# Side-chain changes in a minibinder against fish NPC2

The binder covered a largely hydrophobic surface of strands and adjoining loops on NPC intracellular cholesterol transporter 2 (NPC2) from teleost fish. All structures and binding outcomes here were computed from models of the complex, not measured.

Target sequence: MDYRVLGLVLLSLLAYTNAEQVKFVDCGSVEGKVTEVDIQPCSQQPCQLHKGQSYSVNVTFTSGVESKTSAAVVHGVVAGIPVPFPIPQSDGCKSGIQCPIEPQKTYSYVNQLPVKNEYPAIKLVVEWELRDDSSKDLFCIKFPVQIVN

Starting binder sequence: DPSWFADLYTEEQMEAFFKFLHKMNRSKKEFKKNVERHFRKFIKKLAKKGGKKSSEEDEEMYRIMAKFMKYFEKFLKKNS

Predicted complex (target, then binder):
């Protein structure tokens, strides 16, 4: 067996596993169901988010409703205090979702989580909502992160 | 794991957070009003639960919130 080939396969697997599946908590996905959350790069959980960097967030969910629109709202929560967390694209229909959203279809929501230099270096919970036409949550997820220098 | 949300915060981390919140608000009065509104909502939530048994996650959140509330009073004195 050529262990040089095995070594290349193992290195590829190690690089691939740096894209960790994130453990998350449902916070009121009344109009849908989340099956997977992926954050890149994230080599350990809670994901360490370096100031001045932006992180890719991918949420896989199934909608329970029809919706012509989708709007994302993100908060960083510290000790139960929600602080607005700006994202570059709040329109979910421009974030990998082909609208109109149809019931019982699975979608991949993709966006960025930009970590500004002025953010405090602290552990927090990211709360990510995607809202339908009626401002009800197609998904609501919470996951822990740590902002680091 | 419930400990995800129940990490202990240092005074330096709490101060950095309150300084950041203060900068996000237009004035000291607005900053204080917004933080105190959040603390009142938390206290109201505790009263609603009344003698019901809390989960381990709830108890850890209460300890963290109490620590931030106590430090907030110290923070206000430093910035009065």
């Amino acid at each position: 067996m050529d262990y040089r080939v095995l070594g290349l396969v193992l290195l590829s697997l190690l690089a691939y596993t740096n894209a960790e599946q994130v453990k998350f908590v449902d916070c009121g996905s009344v109009e849908g169901k989340v099956t997977e959350v992926d954050i890149q790069p994230c080599s350990q959980q809670p994901c360490q988010l370096h100031k001045g960097q932006s992180y890719s967030v991918n949420v896989t969910f199934t909608s329970g409703v029809e919706s012509k629109t989708s709007a994302a709202v993100v908060h960083g929560v510290v000790a139960g205090i929600p602080v607005p967390f700006p994202i570059p694209q709040s329109d979910g229909c421009k974030s990998g979702i082909q609208c109109p959203i149809e019931p019982q279809k699975t979608y991949s929501y993709v966006n960025q989580l930009p970590v500004k230099n002025e953010y405090p270096a602290i552990k927090l919970v990211v709360e990510w909502e995607l809202r339908d036409d009626s401002s009800k949550d197609l998904f609501c997820i919470k996951f822990p992160v740590q902002i680091v220098n | 794991d419930p400990s995800w949300f129940a990490d202990l915060y240092t005074e330096e981390q709490m101060e950095a957070f309150f300084k950041f919140l203060h900068k996000m608000n237009r004035s000291k009065k607005e900053f204080k009003k917004n933080v105190e509104r959040h603390f009142r909502k938390f206290i109201k939530k505790l009263a609603k639960k009344g003698g019901k048994k809390s989960s381990e996650e709830d108890e850890e959140m209460y300890r963290i919130m109490a620590k931030f509330m106590k430090y907030f009073e110290k923070f206000l004195k430093k910035n009065s």

The 80-residue binder met the target with an N-terminal loop and three helices. Each candidate was made from the best design so far and compared with it, and changes were carried forward only where stated.

## The N-terminal loop and the helical face

The first change evaluated was W4M, and the resulting binder was predicted to bind far more loosely than the starting design. Binder Trp4, in the loop, had rested on target Pro144; with methionine, the complex could not be modelled reliably. A flexible chain probably could not replace the broad ring lying against proline.

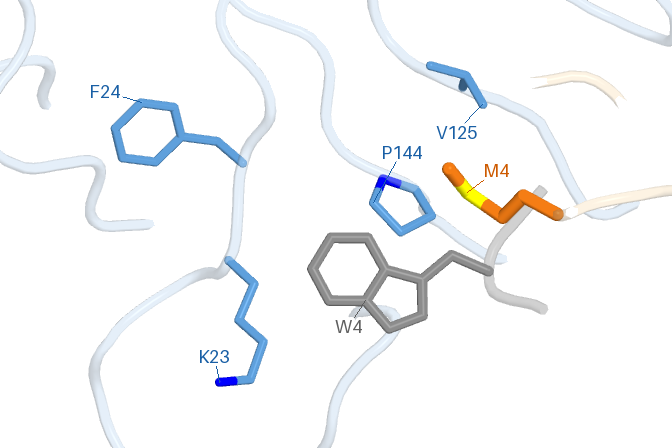
W4M, with the old side chain in gray, the new one in orange, and target Lys23, Phe24, Val125 and Pro144 in blue. Only one of the repeated predictions is pictured each time, with dashes for its possible hydrogen bonds; the text goes by what most predictions agree on, which may be fewer bonds.

The predicted outcome for F68L, against the best design so far, was a loss. In binder helix 3, Phe68 had contacted target Val78 and Ala79, whereas leucine reached only Ala79. New contacts from binder Trp4 to target Val125, and from binder Tyr9 to target Val78 and Ala79, apparently did not compensate.

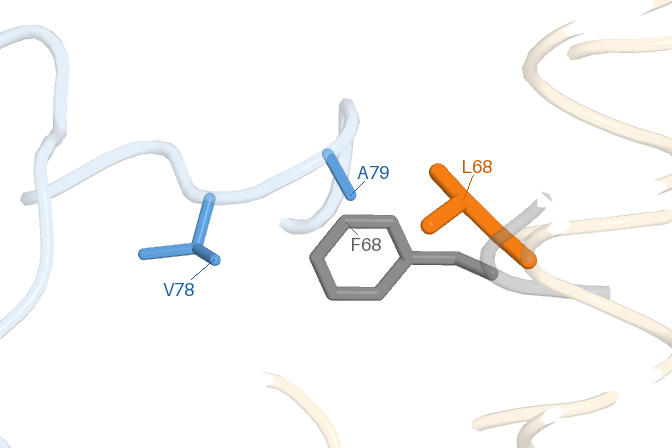
F68L beside target Val78 and Ala79.

In the next candidate, A16F and F17I greatly reduced predicted binding. In binder helix 1, Ala16 had grazed target Pro120, while Phe17 had covered target Val78, Ile81 and Val83. No dependable arrangement emerged afterwards. Crowding at the first position or lost coverage at the second could have been responsible.

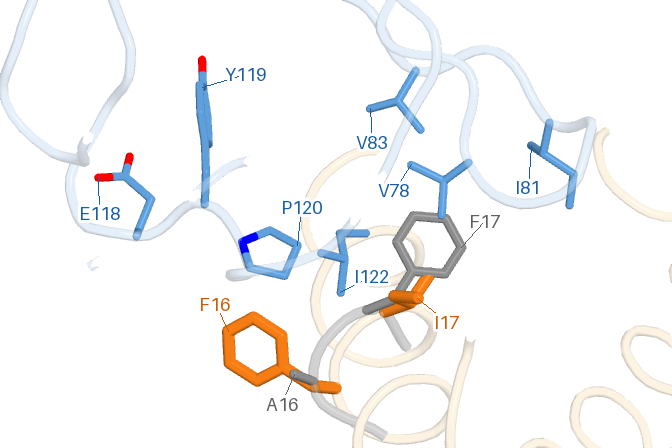
A16F and F17I among target Val78, Ile81, Val83 and Pro120.

When F5L was evaluated, the binder was predicted to hold about as tightly as the best design so far. Binder Phe5 had leaned on target Val125, and leucine made no lasting contact, suggesting that this loop interaction contributed little.

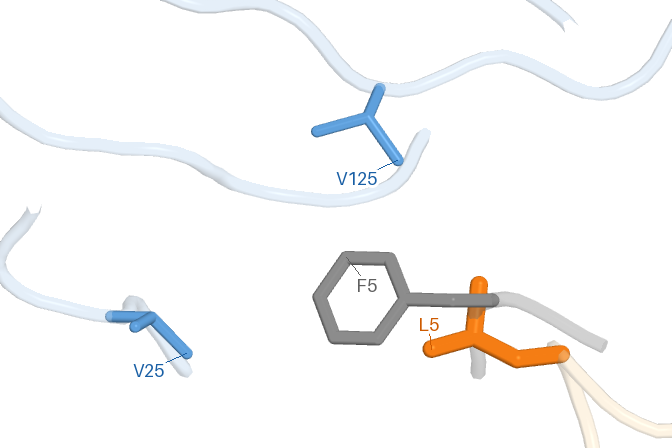
F5L near target Val25 and Val125.

The computed outcome for F17P with M65Y was a large loss. Binder Phe17 had spanned target Val78, Ile81 and Val83, and Met65 in helix 3 had met target Ala79; the altered binder could not be placed with confidence. Proline removes the aromatic ring and tends to break helices, a plausible cause, although its effect was not isolated.

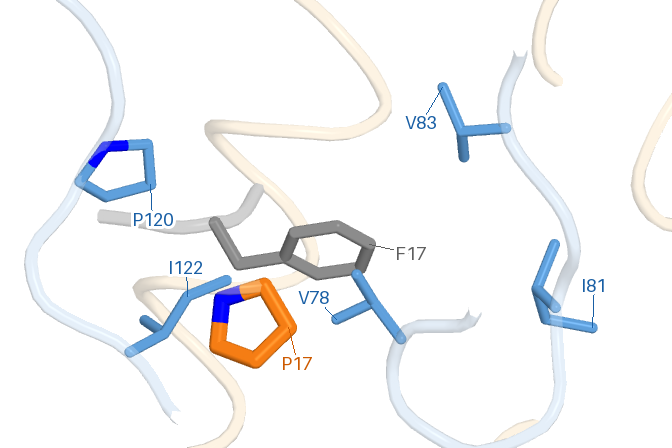
F17P facing target Val78, Ile81 and Val83.

Together, F39L and F68A reduced predicted binding. Binder Phe39, in helix 2, had pressed against target Ile81, but leucine only brushed that residue and Ala79. Binder Ala68 lost target Val78 and scarcely reached Ala79. Binder Tyr9 picked up both residues while losing its packing against target Lys123. The smaller side chains probably left this nonpolar ridge less well covered.

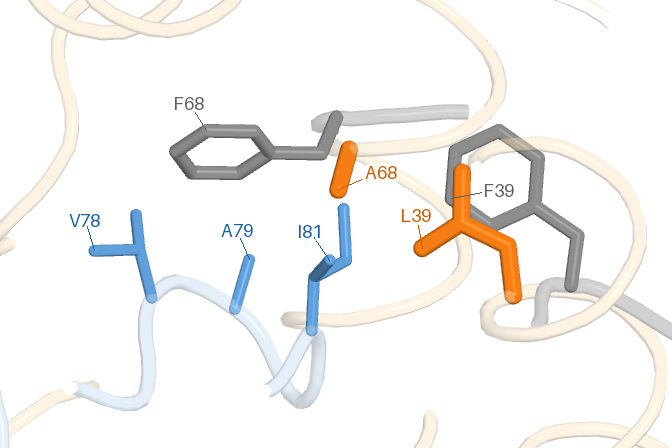
F39L and F68A around target Val78, Ala79 and Ile81.

## Around the target's Gly80 and Pro120 loops

The next change evaluated was F42E, and the result was a tighter predicted binder than the best design so far. Binder Phe42, in helix 2, had made no consistent target contact, whereas glutamate lay against target Gly80. A polar group may suit the accessible backbone of a glycine loop, although no hydrogen bond or salt bridge was seen there. F42E was carried forward.

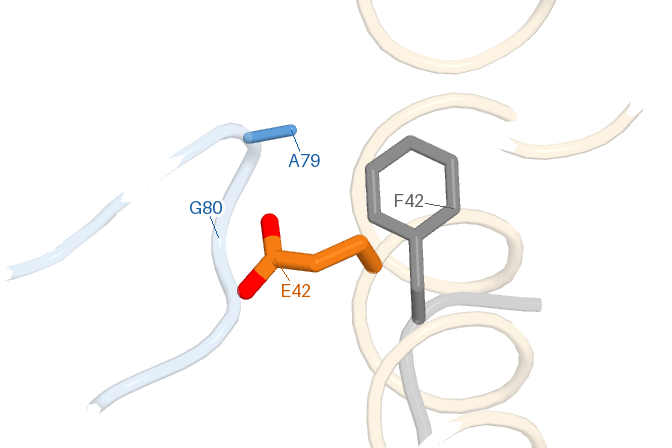
F42E beside target Ala79 and Gly80.

For A16D, the predicted outcome against this updated design was a large loss. Binder Ala16 now sat against target Pro120, and aspartate left the complex without a reliable model. Burying a charge against a nonpolar ring is costly, and the added size may also have mattered.

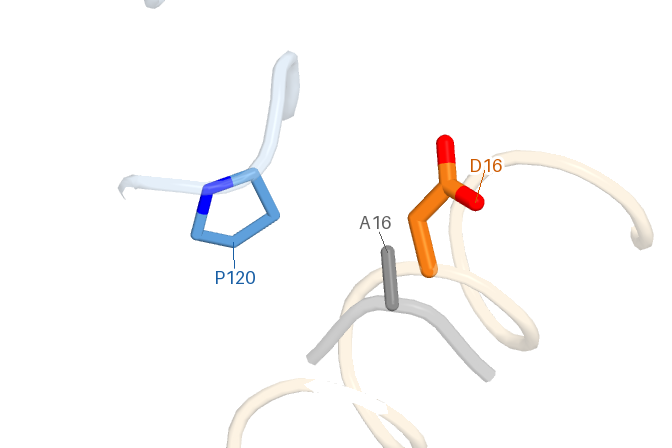
A16D opposite target Pro120.

In combination, F17V and E42H sharply reduced predicted binding. Binder Val17 kept target Val78 and Ile122 but lost Ile81 and Val83, and binder His42 gave up the contact with target Gly80. The binder shifted, bringing its Phe5 onto target Lys123, Leu124 and Val125 and drawing its Phe68 off target Val78. Valine seemed too short to span the patch, though either change could have contributed.

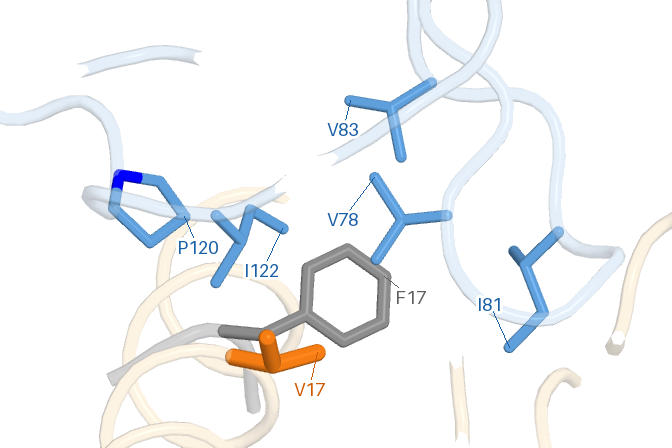
F17V with target Val78, Ile81, Val83 and Ile122.

F17W and E42K were evaluated together, and the binder was expected to bind far more loosely. Binder Phe17 had fitted among four aliphatic target side chains and Glu42 had met target Gly80; the new contacts could not be assigned reliably. Tryptophan may have been too bulky, or the reversed charge unsuitable.

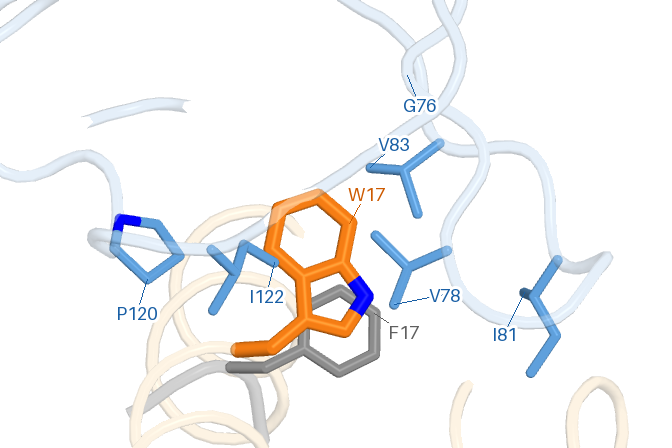
F17W among target Val78, Ile81, Val83 and Ile122.

The predicted outcome for A6V was a wash. Neither alanine nor valine at this binder loop position engaged the target steadily. Neighbouring binder Phe5 gained a contact with target Val125, which again appeared to matter little.

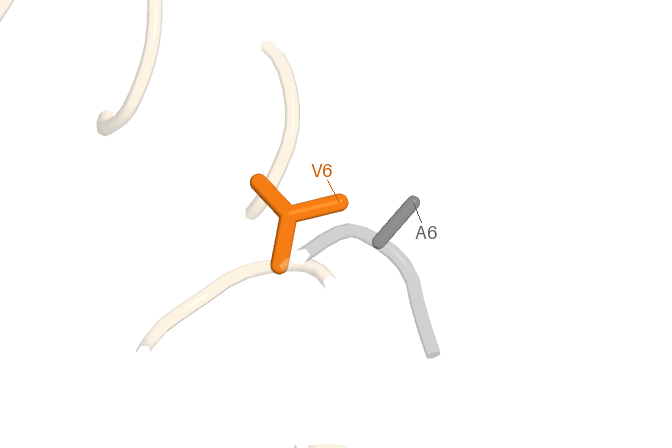
A6V, with no target residue close enough to be drawn.

On its own, A16I greatly weakened predicted binding. Where binder Ala16 had fitted against target Pro120, isoleucine yielded no credible complex. Because a nonpolar replacement fared as poorly as aspartate, limited room was a likelier shared explanation than charge, though both residues also favor helices less than alanine does.

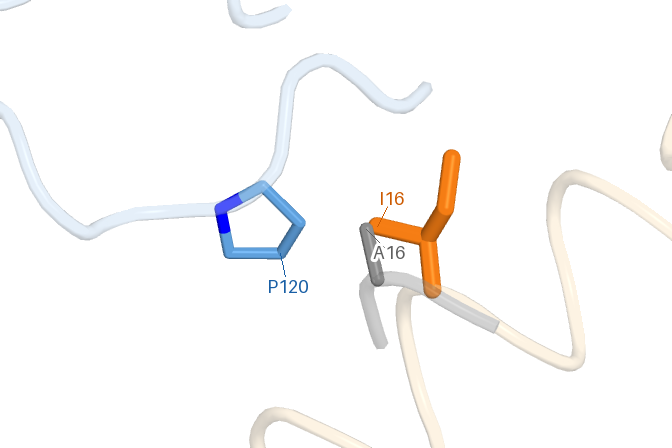
A16I opposite target Pro120.

## The target's Lys123 strand and Val78–Ile81 ridge

Evaluation of Q13N gave a looser predicted binder than the best design so far. Binder Gln13, in helix 1, had contacted target Ile122. Asparagine kept that contact, touched target Lys123 and hydrogen-bonded to its backbone, but the binder moved. Binder Asp7 regained a salt bridge to target Lys123 seen in the starting design, and binder Leu8 met target Leu124. Meanwhile, binder Tyr9 lost its contacts with target Ile122 and Lys123, including a backbone hydrogen bond. The shorter side chain seemed to gain its bond at the expense of better interactions.

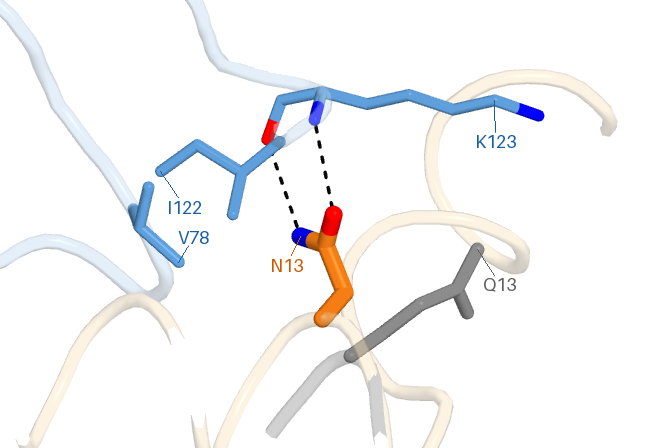
Q13N near target Val78, Ile122 and Lys123, with the old binder laid onto the new pose.

The computed outcome for E42K with I64W was a large loss. Binder Glu42 and Ile64, in helices 2 and 3, had contacted target Gly80 and Ala79 respectively, and no trustworthy placement remained. Lysine may have been unsuitable, or tryptophan may have crowded the target loop; neither was tested alone.

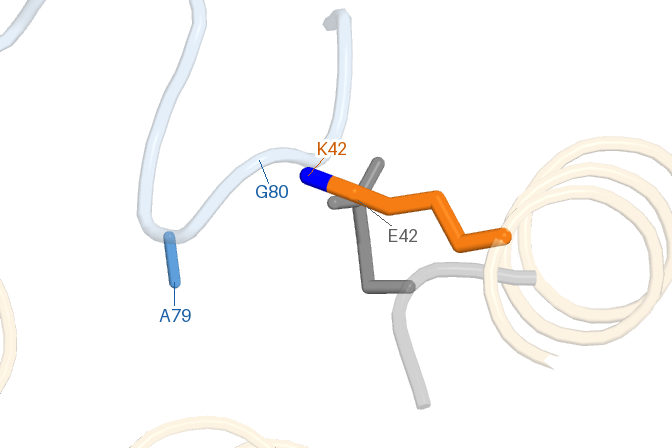
E42K beside target Ala79 and Gly80.

In another candidate, F20G and F68Y strongly reduced predicted binding. Binder Phe20, in helix 1, had lain across target Glu118, Tyr119 and Pro120, and binder Phe68 against target Val78, Ala79 and Ile122. The new model was too uncertain to show contacts. Glycine removed a whole ring and may have loosened the helix, while tyrosine added a hydroxyl at a nonpolar site.

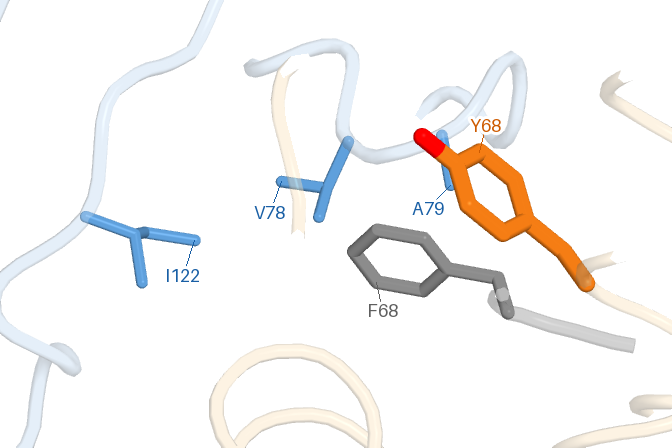
F68Y with target Val78, Ala79 and Ile122.

D7F and H38N were evaluated next, and the resulting binder was predicted to bind more tightly. Binder Asp7 had lacked a steady partner in the best design so far, whereas phenylalanine rested on target Lys123, whose long hydrocarbon stem can support a ring. In helix 2, binder Asn38 kept target Ile81 but lost Pro82. Binder Trp4 also gained target Val25 and Val125. Better seating of the loop was a plausible explanation, but the changes were not separated. Both were carried forward.

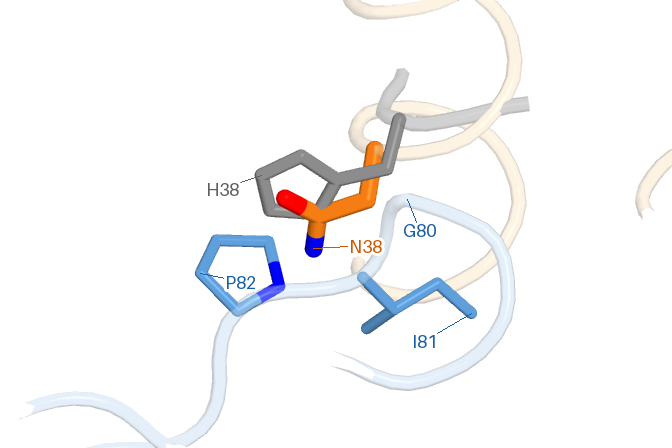
H38N near target Gly80, Ile81 and Pro82.

The predicted outcome for Q13E with K45R, relative to that design, was a gain. Binder Glu13 retained the contact with target Ile122 and added both a salt bridge to target Lys123 and a hydrogen bond to its backbone. Binder position 45, in helix 2, had no steady contact before or after. Elsewhere, binder Leu8 formed a backbone hydrogen bond to target Lys123, and binder Ala16 and Phe68 settled against target Pro120 and Ile122 respectively. Glutamate preserves the reach of glutamine while complementing lysine's charge, so it seemed the likelier contributor, although it was not isolated. Both changes were carried forward.

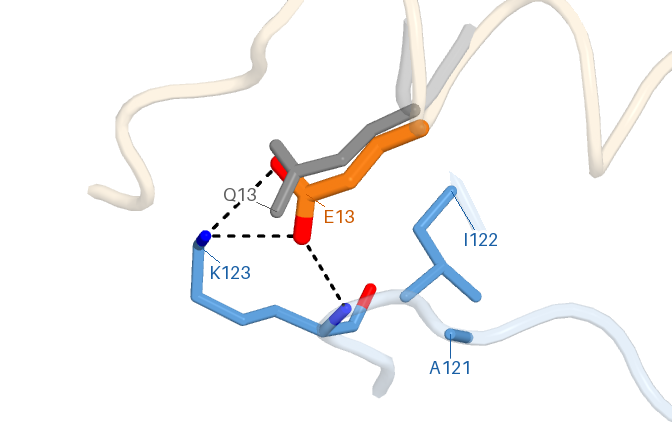
Q13E beside target Ala121, Ile122 and Lys123.

In this binder, M65L left predicted binding about the same. Both methionine and leucine only skimmed target Ala79. Binder Trp4 and Phe7 gained target Lys23 and Val125 respectively, while binder Met61 lost target Ala79 and binder Phe68 lost target Ile122. These differences may have offset one another, and the change was not kept.

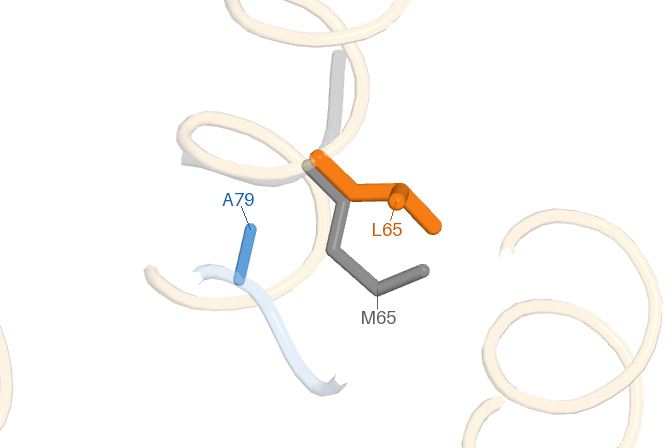
M65L near target Ala79.

## The whole interface

The best design overall carried D7F, Q13E, H38N, F42E and K45R. It was predicted to bind far better than the starting design, with a confidently modelled interface.

Final binder sequence: DPSWFAFLYTEEEMEAFFKFLHKMNRSKKEFKKNVERNFRKEIKRLAKKGGKKSSEEDEEMYRIMAKFMKYFEKFLKKNS

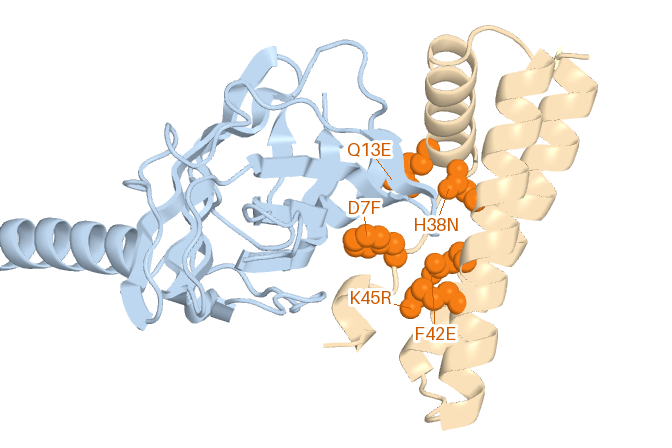
The final complex, with the target in pale blue, the binder in pale orange, and side chains that differ from the start as orange spheres.

The predictions favored aromatic coverage of the target's nonpolar surface. Binder Trp4 lay against target Phe24, Val25 and Lys142 through Pro144, and binder Phe68 against target Val78, Ala79 and Ile122; single changes supported both rings. Binder Phe17 and Phe39 on the ridge around target Ile81, Phe20 on the target's Pro120 loop and Phe7 on its Lys123 strand fitted the same pattern, though only paired changes tested them.

Among polar residues, the predictions favored binder Glu42 beside target Gly80 and, less certainly, binder Glu13 paired with target Lys123, with the hydrogen bond from binder Tyr9 preserved. Binder position 16 was best left as a small alanine against target Pro120, while positions 5, 6 and 65 tolerated the nonpolar replacements tried. The changes to avoid were enlarging binder position 16, shortening position 13, replacing the rings at 4 and 68 with smaller side chains and, probably, departing from phenylalanine at 17.